# Mutating a nanobody against a transcriptional regulator

The target is a transcriptional regulator, or possibly one domain of it: MNSHIRYKGYEVAPAAQQLPNGLFAANLTIEKTSANHGQAYSFDALDYFFDEEHALAYAFRWGRMWIDNHQ

The starting binder is a 123-residue nanobody: EVQLVESGGRLVRTGGSLRLSCAASGFTSSPYPMGWFRQAPGKEREVVAAIRWSDGSTWHADFVKGRFTISRDNAKNTVYLQMNSLKPEDTAVYYCAAGSPGSGLFRGGAKYWGQGTQVTVSS

Here is the predicted structure of the unmutated complex.
């Protein structure tokens, strides 16, 4: 099972990076699922969170909004 | 209606101390993390300190570590910023901010903001 989430022709892969200070950085990779592979967009440290799951949820919501604004 | 009201900003001398308060009202559920930001004239707003709602865990920016302390009173839905060893470069409008489900806090994406309280540190 692939952990990516599909949205409007993209694969959206949120991640939470634990930092030395105890916070989680909300990171995101978006990849277009067309036959022209190799187009991936990386977004690091969109925001920081005390909770891992909040960082993941934020990155996913941010990614859907980004895709909506680039269609 | 959600409101955040800051108070306590004033003129103080270098080396002095000051406590800011942020009273939160109008939340229908417990607020997500709360924090303090500041903005000096001509500069971008920057995060100073934050506190996790659920367990009171705190975070402080490196430029205030050892001098400023965020704390809370859950019964009053109030957050404090104790400011010690104040320097002229701490002069700014200080803002209280609160997050919500799915919103960020640290990079200025907080959903709720107060009006600000002016802190001025004279040399």
């Amino acid at each position: 099972m692939n952990s990516h989430i599909r949205y409007k022709g993209y694969e959206v892969a949120p991640a939470a990076q634990q930092l030395p200070n105890g916070l989680f950085a909300a990171n995101l990779t978006i990849e277009k699922t067309s036959a022209n592979h190799g187009q991936a967009y990386s977004f690091d440290a969109l925001d920081y969170f005390f909770d891992e799951e909040h960082a993941l949820a934020y990155a996913f919501r941010w990614g859907r909004m980004w895709i909506d604004n680039h269609q | 209606e959600v409101q955040l009201v800051e108070s306590g900003g004033r003129l103080v001398r270098t080396g002095g101390s000051l406590r800011l308060s942020c009273a939160a009202s109008g939340f229908t559920s417990s607020p997500y993390p709360m924090g303090w930001f500041r903005q000096a004239p001509g500069k971008e707003r920057e995060v100073v300190a934050a506190i996790r709602w659920s367990d009171g865990s705190t975070w402080h920016a490196d430029f205030v570590k050892g001098r400023f302390t965020i704390s809370r009173d859950n019964a009053k839905n109030t957050v404090y910023l104790q400011m010690n060893s104040l320097k002229p470069e701490d002069t700014a409008v200080y803002y209280c901010a609160a997050g919500s489900p799915g919103s960020g806090l640290f990079r200025g994406g907080a959903k709720y903001w107060g009006q600000g309280t002016q802190v001025t540190v004279s040399s």

The site spans a strand surface, its neighbouring loops and a helix. Target Leu23, Tyr48 and Phe50 form a hydrophobic patch, flanked by the acidic Asp47 and Asp51, while the helix presents His54, Ala57, Tyr58 and Arg61. All structures and binding outcomes here come from computational prediction, with nothing measured. Residues are numbered sequentially along each chain, without an antibody numbering scheme.

At the start, binder Pro33 in CDR1, Ala50, Arg52 and Trp59 in CDR2, and Phe106 in CDR3 surround target Phe50. The backbone of binder residues 105 to 107 hydrogen-bonds to target Asp47. Each round mutates the best design so far, called the parent.

## Round 1: Arg52 to Tyr, Phe106 to Trp, Arg107 to Asn

Together these mutations are predicted to be severely damaging. In the parent, Arg52 forms a salt bridge with target Asp51, Phe106 lies on the hydrophobic patch, and Arg107 rests against target Asp47 and Tyr48. The variant has no reliable pose. It removes two positive charges near target acids and enlarges a central ring, and any of these changes could be responsible.

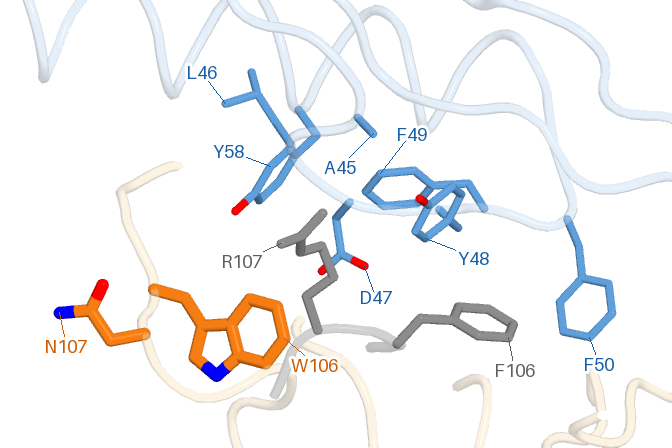
Phe106 to Trp and Arg107 to Asn are overlaid on the parent's pose near target Asp47, Tyr48 and Phe50, with old side chains gray, new ones orange and target residues blue. These views use one predicted model apiece and draw its polar contacts as dashes; a bond that most other predictions lack is treated as absent in the text.

## Round 2: Trp59 to Arg

The variant ranks far lower than the parent. The tryptophan in CDR2 covers target Asn21, Leu23 and Phe50, and with arginine the binder cannot be placed confidently. A flexible, charged chain is probably a poor substitute for a broad ring on this largely nonpolar surface.

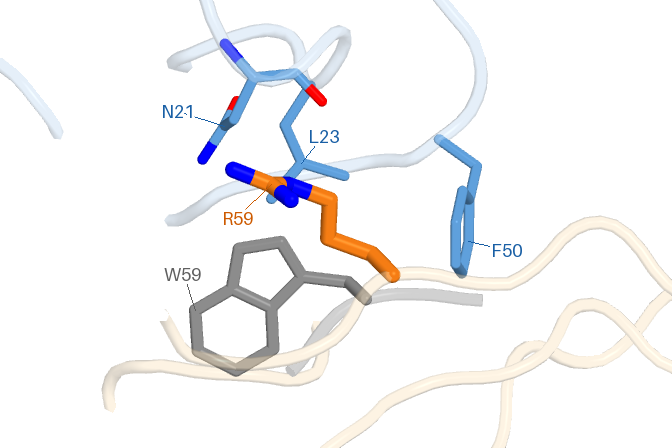
Trp59 to Arg is shown beside target Asn21, Leu23 and Phe50.

## Round 3: Arg52 to His

This mutation is expected to reduce affinity sharply. Arginine here both leans on target Phe50 and pairs with Asp51. Histidine is shorter and mostly neutral, so it likely gives up the salt bridge, although the pose is too uncertain to show this.

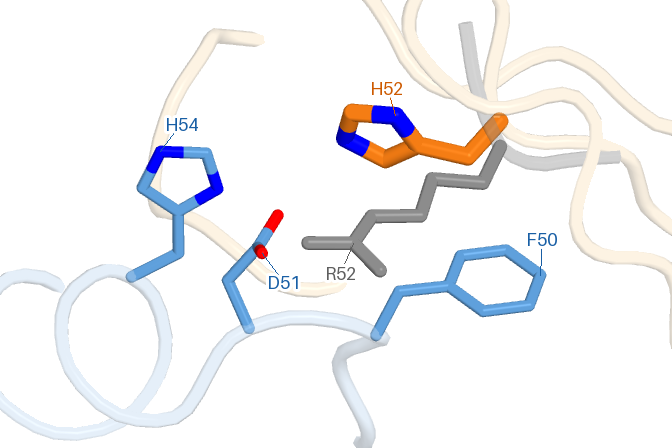
Arg52 to His is overlaid on the parent's pose near target Phe50, Asp51 and His54.

## Round 4: Arg107 to Thr

Threonine is expected to hurt badly. The parent's arginine lies along target Asp47 and Tyr48 and donates a hydrogen bond to the backbone of Ala45. No dependable complex emerges for the variant, plausibly because a short, branched side chain cannot span that distance.

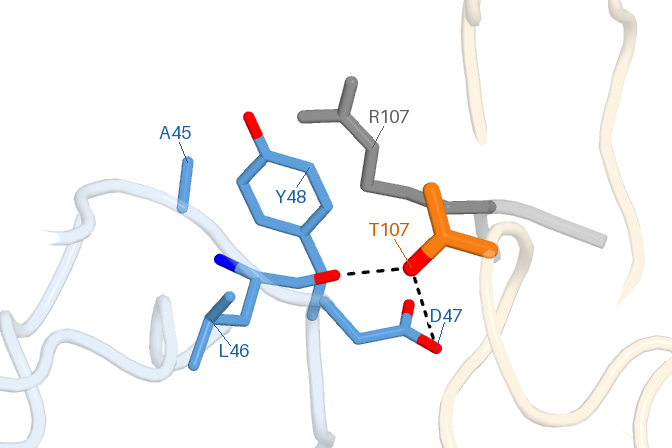
Arg107 to Thr appears with target Ala45, Leu46, Asp47 and Tyr48.

## Round 5: Gly102 to Ile, Ser103 to Val, Gly104 to Ser

This CDR3 combination ranks far lower. The original residues only graze the target, around Asp47, Phe49, Tyr58 and Arg61, and the variant's placement is uncertain. Such light contacts do not explain the loss. Added bulk, or the removal of flexible glycines, may disturb the loop.

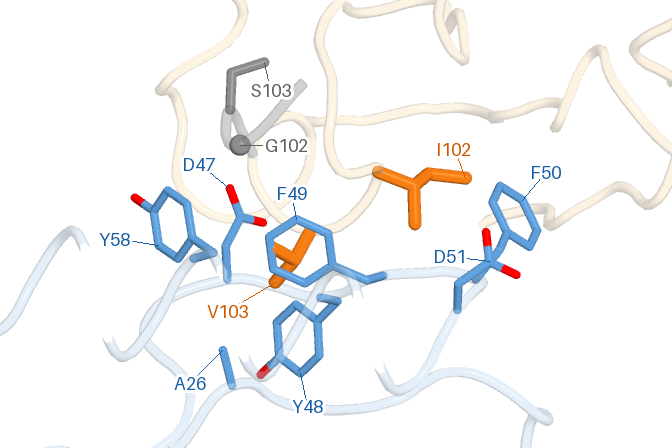
Gly102 to Ile and Ser103 to Val are overlaid on the parent's pose near target Asp47, Phe49 and Tyr58.

## Round 6: Tyr32 to Asp, Ser57 to Ala, Gly102 to Glu

The combination is predicted to be advantageous and becomes the parent. Binder Ala57 now sits against target Phe50, which serine only brushed, and Glu102 makes a fuller contact with target Arg61 than glycine did. The unchanged Pro101 gains a contact with target His54, while position 32 has no consistent contact before or after. A methyl group suits an aromatic ring and an acid suits an arginine, but this round cannot apportion the credit.

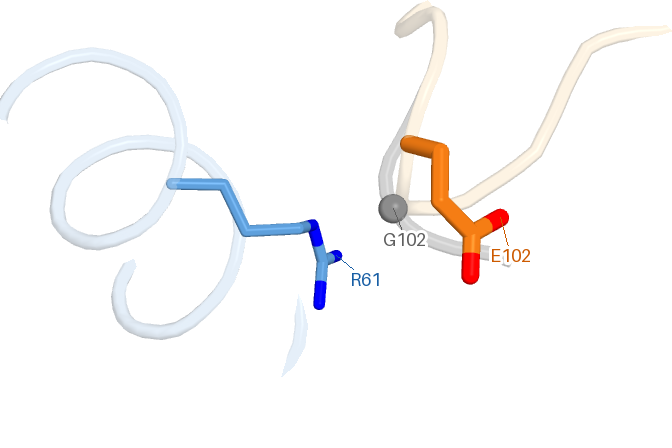
Gly102 to Glu is shown next to target Arg61.

## Round 7: Ser103 to Thr, Gly104 to Leu, Leu105 to Ile

The variant is predicted to bind much more weakly. In the parent, Ser103 and Gly104 skim target Asp47 and Tyr58, and the Leu105 backbone hydrogen-bonds to Asp47. The mutated loop yields no trustworthy pose. As in round 5, Gly104 is replaced, which makes it a suspect, though neither round isolates it.

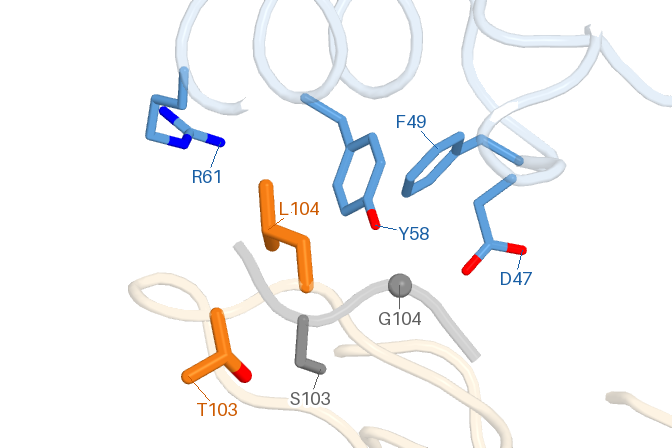
Gly104 to Leu and Ser103 to Thr are overlaid on the parent's pose beside target Asp47, Phe49, Tyr58 and Arg61.

## Round 8: Leu105 to Ile

On its own, this mutation is predicted to be very damaging. The backbone hydrogen bond to target Asp47 disappears, leaving only glancing contact with Asp47 and Tyr48. Binder Trp59 picks up contact with target Asn21, which does not compensate. Isoleucine branches next to the backbone and may shift the main chain, so it could account for round 7 by itself.

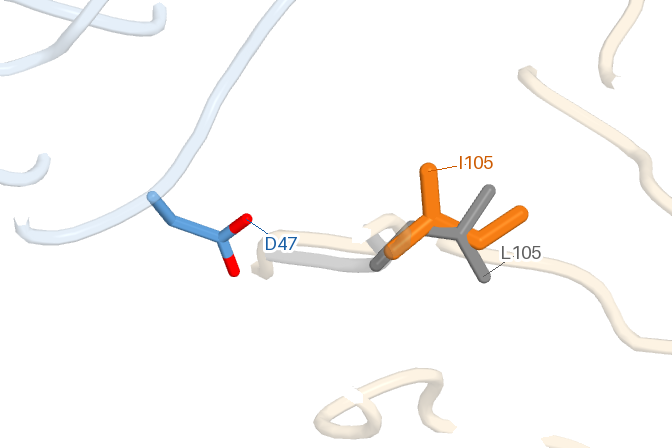
Leu105 to Ile is shown with target Asp47.

## Round 9: Arg107 to His

Histidine ranks far below the parent. The arginine's contacts with target Ala45, Asp47 and Tyr48 give way to an unresolved binding mode. Taken with the threonine result, this suggests that the position needs arginine's reach, its charge or both.

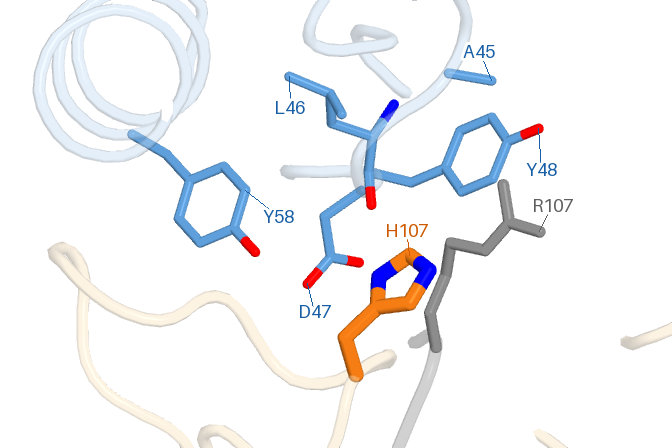
Arg107 to His appears near target Ala45, Asp47, Tyr48 and Tyr58.

## Round 10: Leu105 to Val

A large drop in affinity is expected. Leucine supports the backbone bond to target Asp47, whereas valine gives no convincing pose. Valine shares isoleucine's branching, consistent with the idea that side-chain shape sets the loop's geometry here.

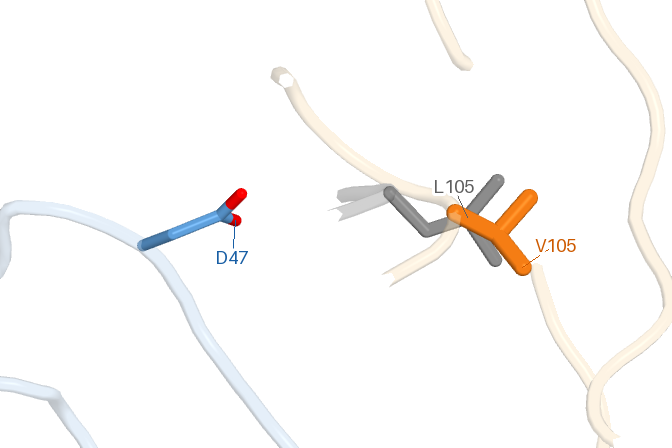
Leu105 to Val is shown beside target Asp47.

## Round 11: Glu102 to Gly

This reversion is expected to hurt considerably. Glycine loses the contact with target Arg61 and only brushes Phe49 and His54, and binder Pro101 no longer rests on His54. This isolates Glu102 as important in the current parent, perhaps because attraction to Arg61 holds CDR3 against the helix.

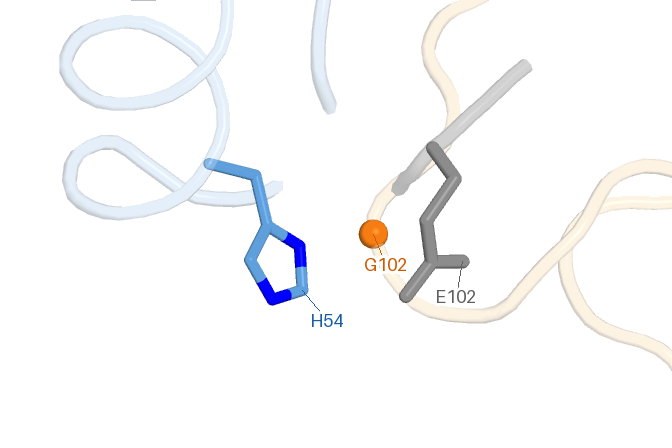
Glu102 to Gly is shown near target His54, with the parent overlaid on the variant's pose.

## Round 12: Ser30 to Asp, Pro101 to Trp, Ser103 to Thr

These mutations are expected to enhance affinity, and all three are carried forward. Where proline touched only target His54, Trp101 extends along the helix over His54, Ala57 and Arg61. Thr103 skims target Asp47 and Tyr58 just as serine did, and position 30 in CDR1 still makes no lasting contact. The broad indole is the likeliest source of the gain, though it is not tested alone.

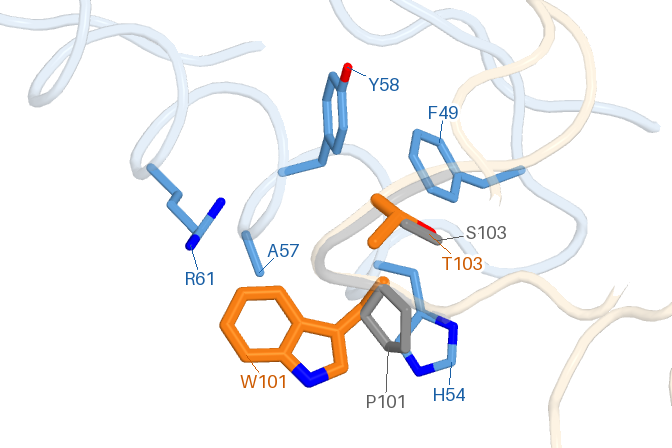
Pro101 to Trp and Ser103 to Thr are shown with target Phe49, His54, Ala57, Tyr58 and Arg61.

## Round 13: Leu105 to Lys

With lysine, the nanobody is predicted to bind far more weakly. The parent's backbone bond to target Asp47 cannot be followed into the variant, whose pose is unreliable. Lysine is unbranched, so branching cannot explain every loss here. Leucine's particular shape and nonpolar character may both support the loop.

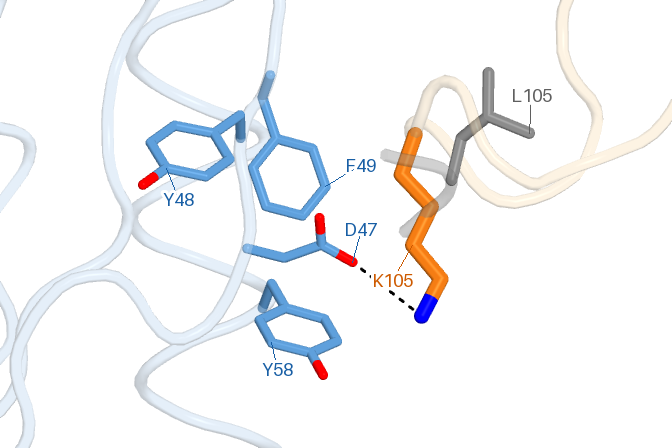
Leu105 to Lys appears near target Asp47, Tyr48, Phe49 and Tyr58.

## Round 14: Ala57 to Tyr

This CDR2 mutation is predicted to be strongly damaging. The binder's alanine fits against target Phe50, while tyrosine leaves the complex poorly defined. With several binder residues already around Phe50, there is probably no room for another ring.

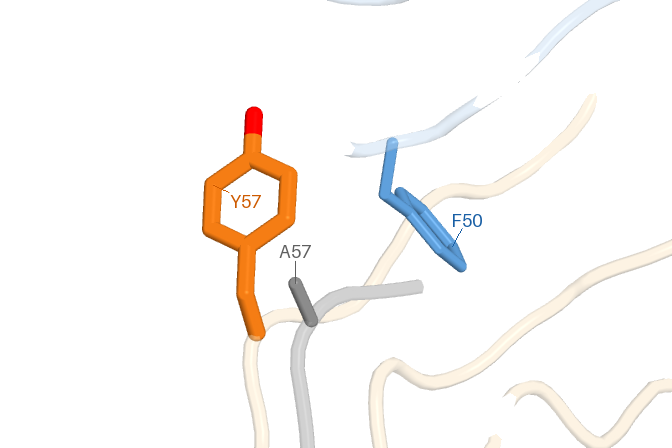
Binder Ala57 to Tyr is shown beside target Phe50.

## Round 15: Pro33 to Val

Valine ranks higher, and the variant becomes the parent. Both residues contact target Phe50, but neighbouring binder Asp32 now reaches target His54. Replacing proline may let CDR1 settle closer while preserving the hydrophobic contact.

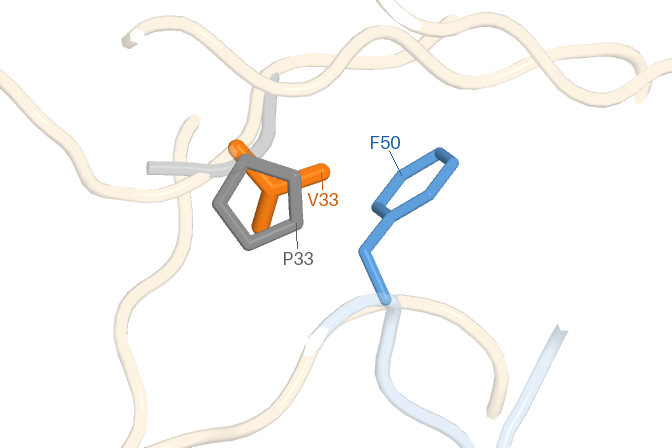
Pro33 to Val is shown against target Phe50.

## Round 16: Phe106 to Tyr

The added hydroxyl is expected to reduce affinity greatly. Phenylalanine nestles among target Leu23, Tyr48 and Phe50, with its backbone bonded to Asp47, whereas the tyrosine variant cannot be positioned with confidence. The hydroxyl may clash or be buried without a partner.

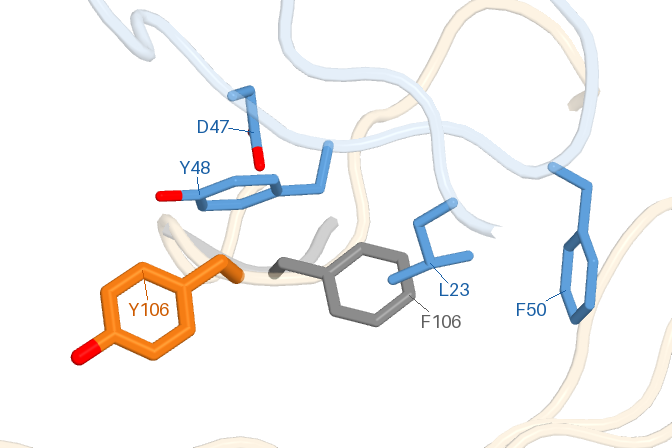
Phe106 to Tyr appears among target Leu23, Asp47, Tyr48 and Phe50.

## The final design

The best design is the one from round 15, which ranks far higher than the start. It carries Ser30 to Asp, Tyr32 to Asp, Pro33 to Val, Ser57 to Ala, Pro101 to Trp, Gly102 to Glu and Ser103 to Thr. Its interface is predicted with confidence and includes a backbone hydrogen bond from Glu102 to target Arg61.

Its sequence is: EVQLVESGGRLVRTGGSLRLSCAASGFTSDPDVMGWFRQAPGKEREVVAAIRWSDGATWHADFVKGRFTISRDNAKNTVYLQMNSLKPEDTAVYYCAAGSWETGLFRGGAKYWGQGTQVTVSS

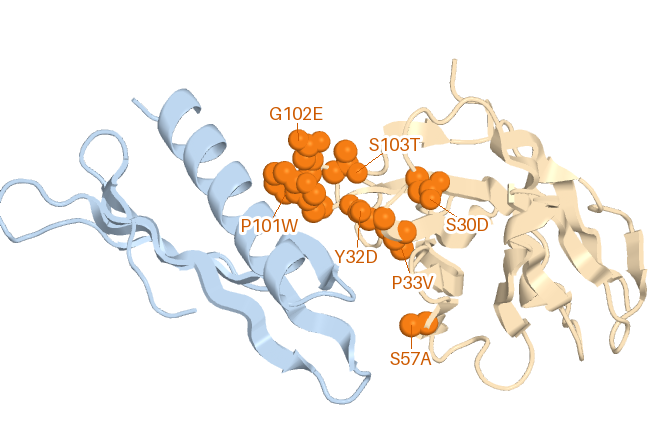
The final complex is shown with the target pale blue, the binder pale orange and the side chains that differ from the start as orange spheres.

## What this target wants from a binder

The predictions favor a close-fitting hydrophobic enclosure of target Phe50, with small side chains at binder positions 33, 50 and 57, tryptophan at 59 and phenylalanine at 106. At its edges they favor Arg52, paired with target Asp51, and Arg107, reaching along Asp47 to the Ala45 backbone. Leucine at binder position 105 appears to keep the CDR3 backbone bonded to target Asp47. Along the target helix, they favor glutamate at binder position 102 beside Arg61 and, less certainly, a broad aromatic at 101.

The changes predicted to hurt are shortening either arginine, putting charge at 59, adding a hydroxyl at 106, placing a large ring at 57, and replacing Leu105, even with its close relatives. Gly104 is probably best kept, although it is only ever changed alongside other residues.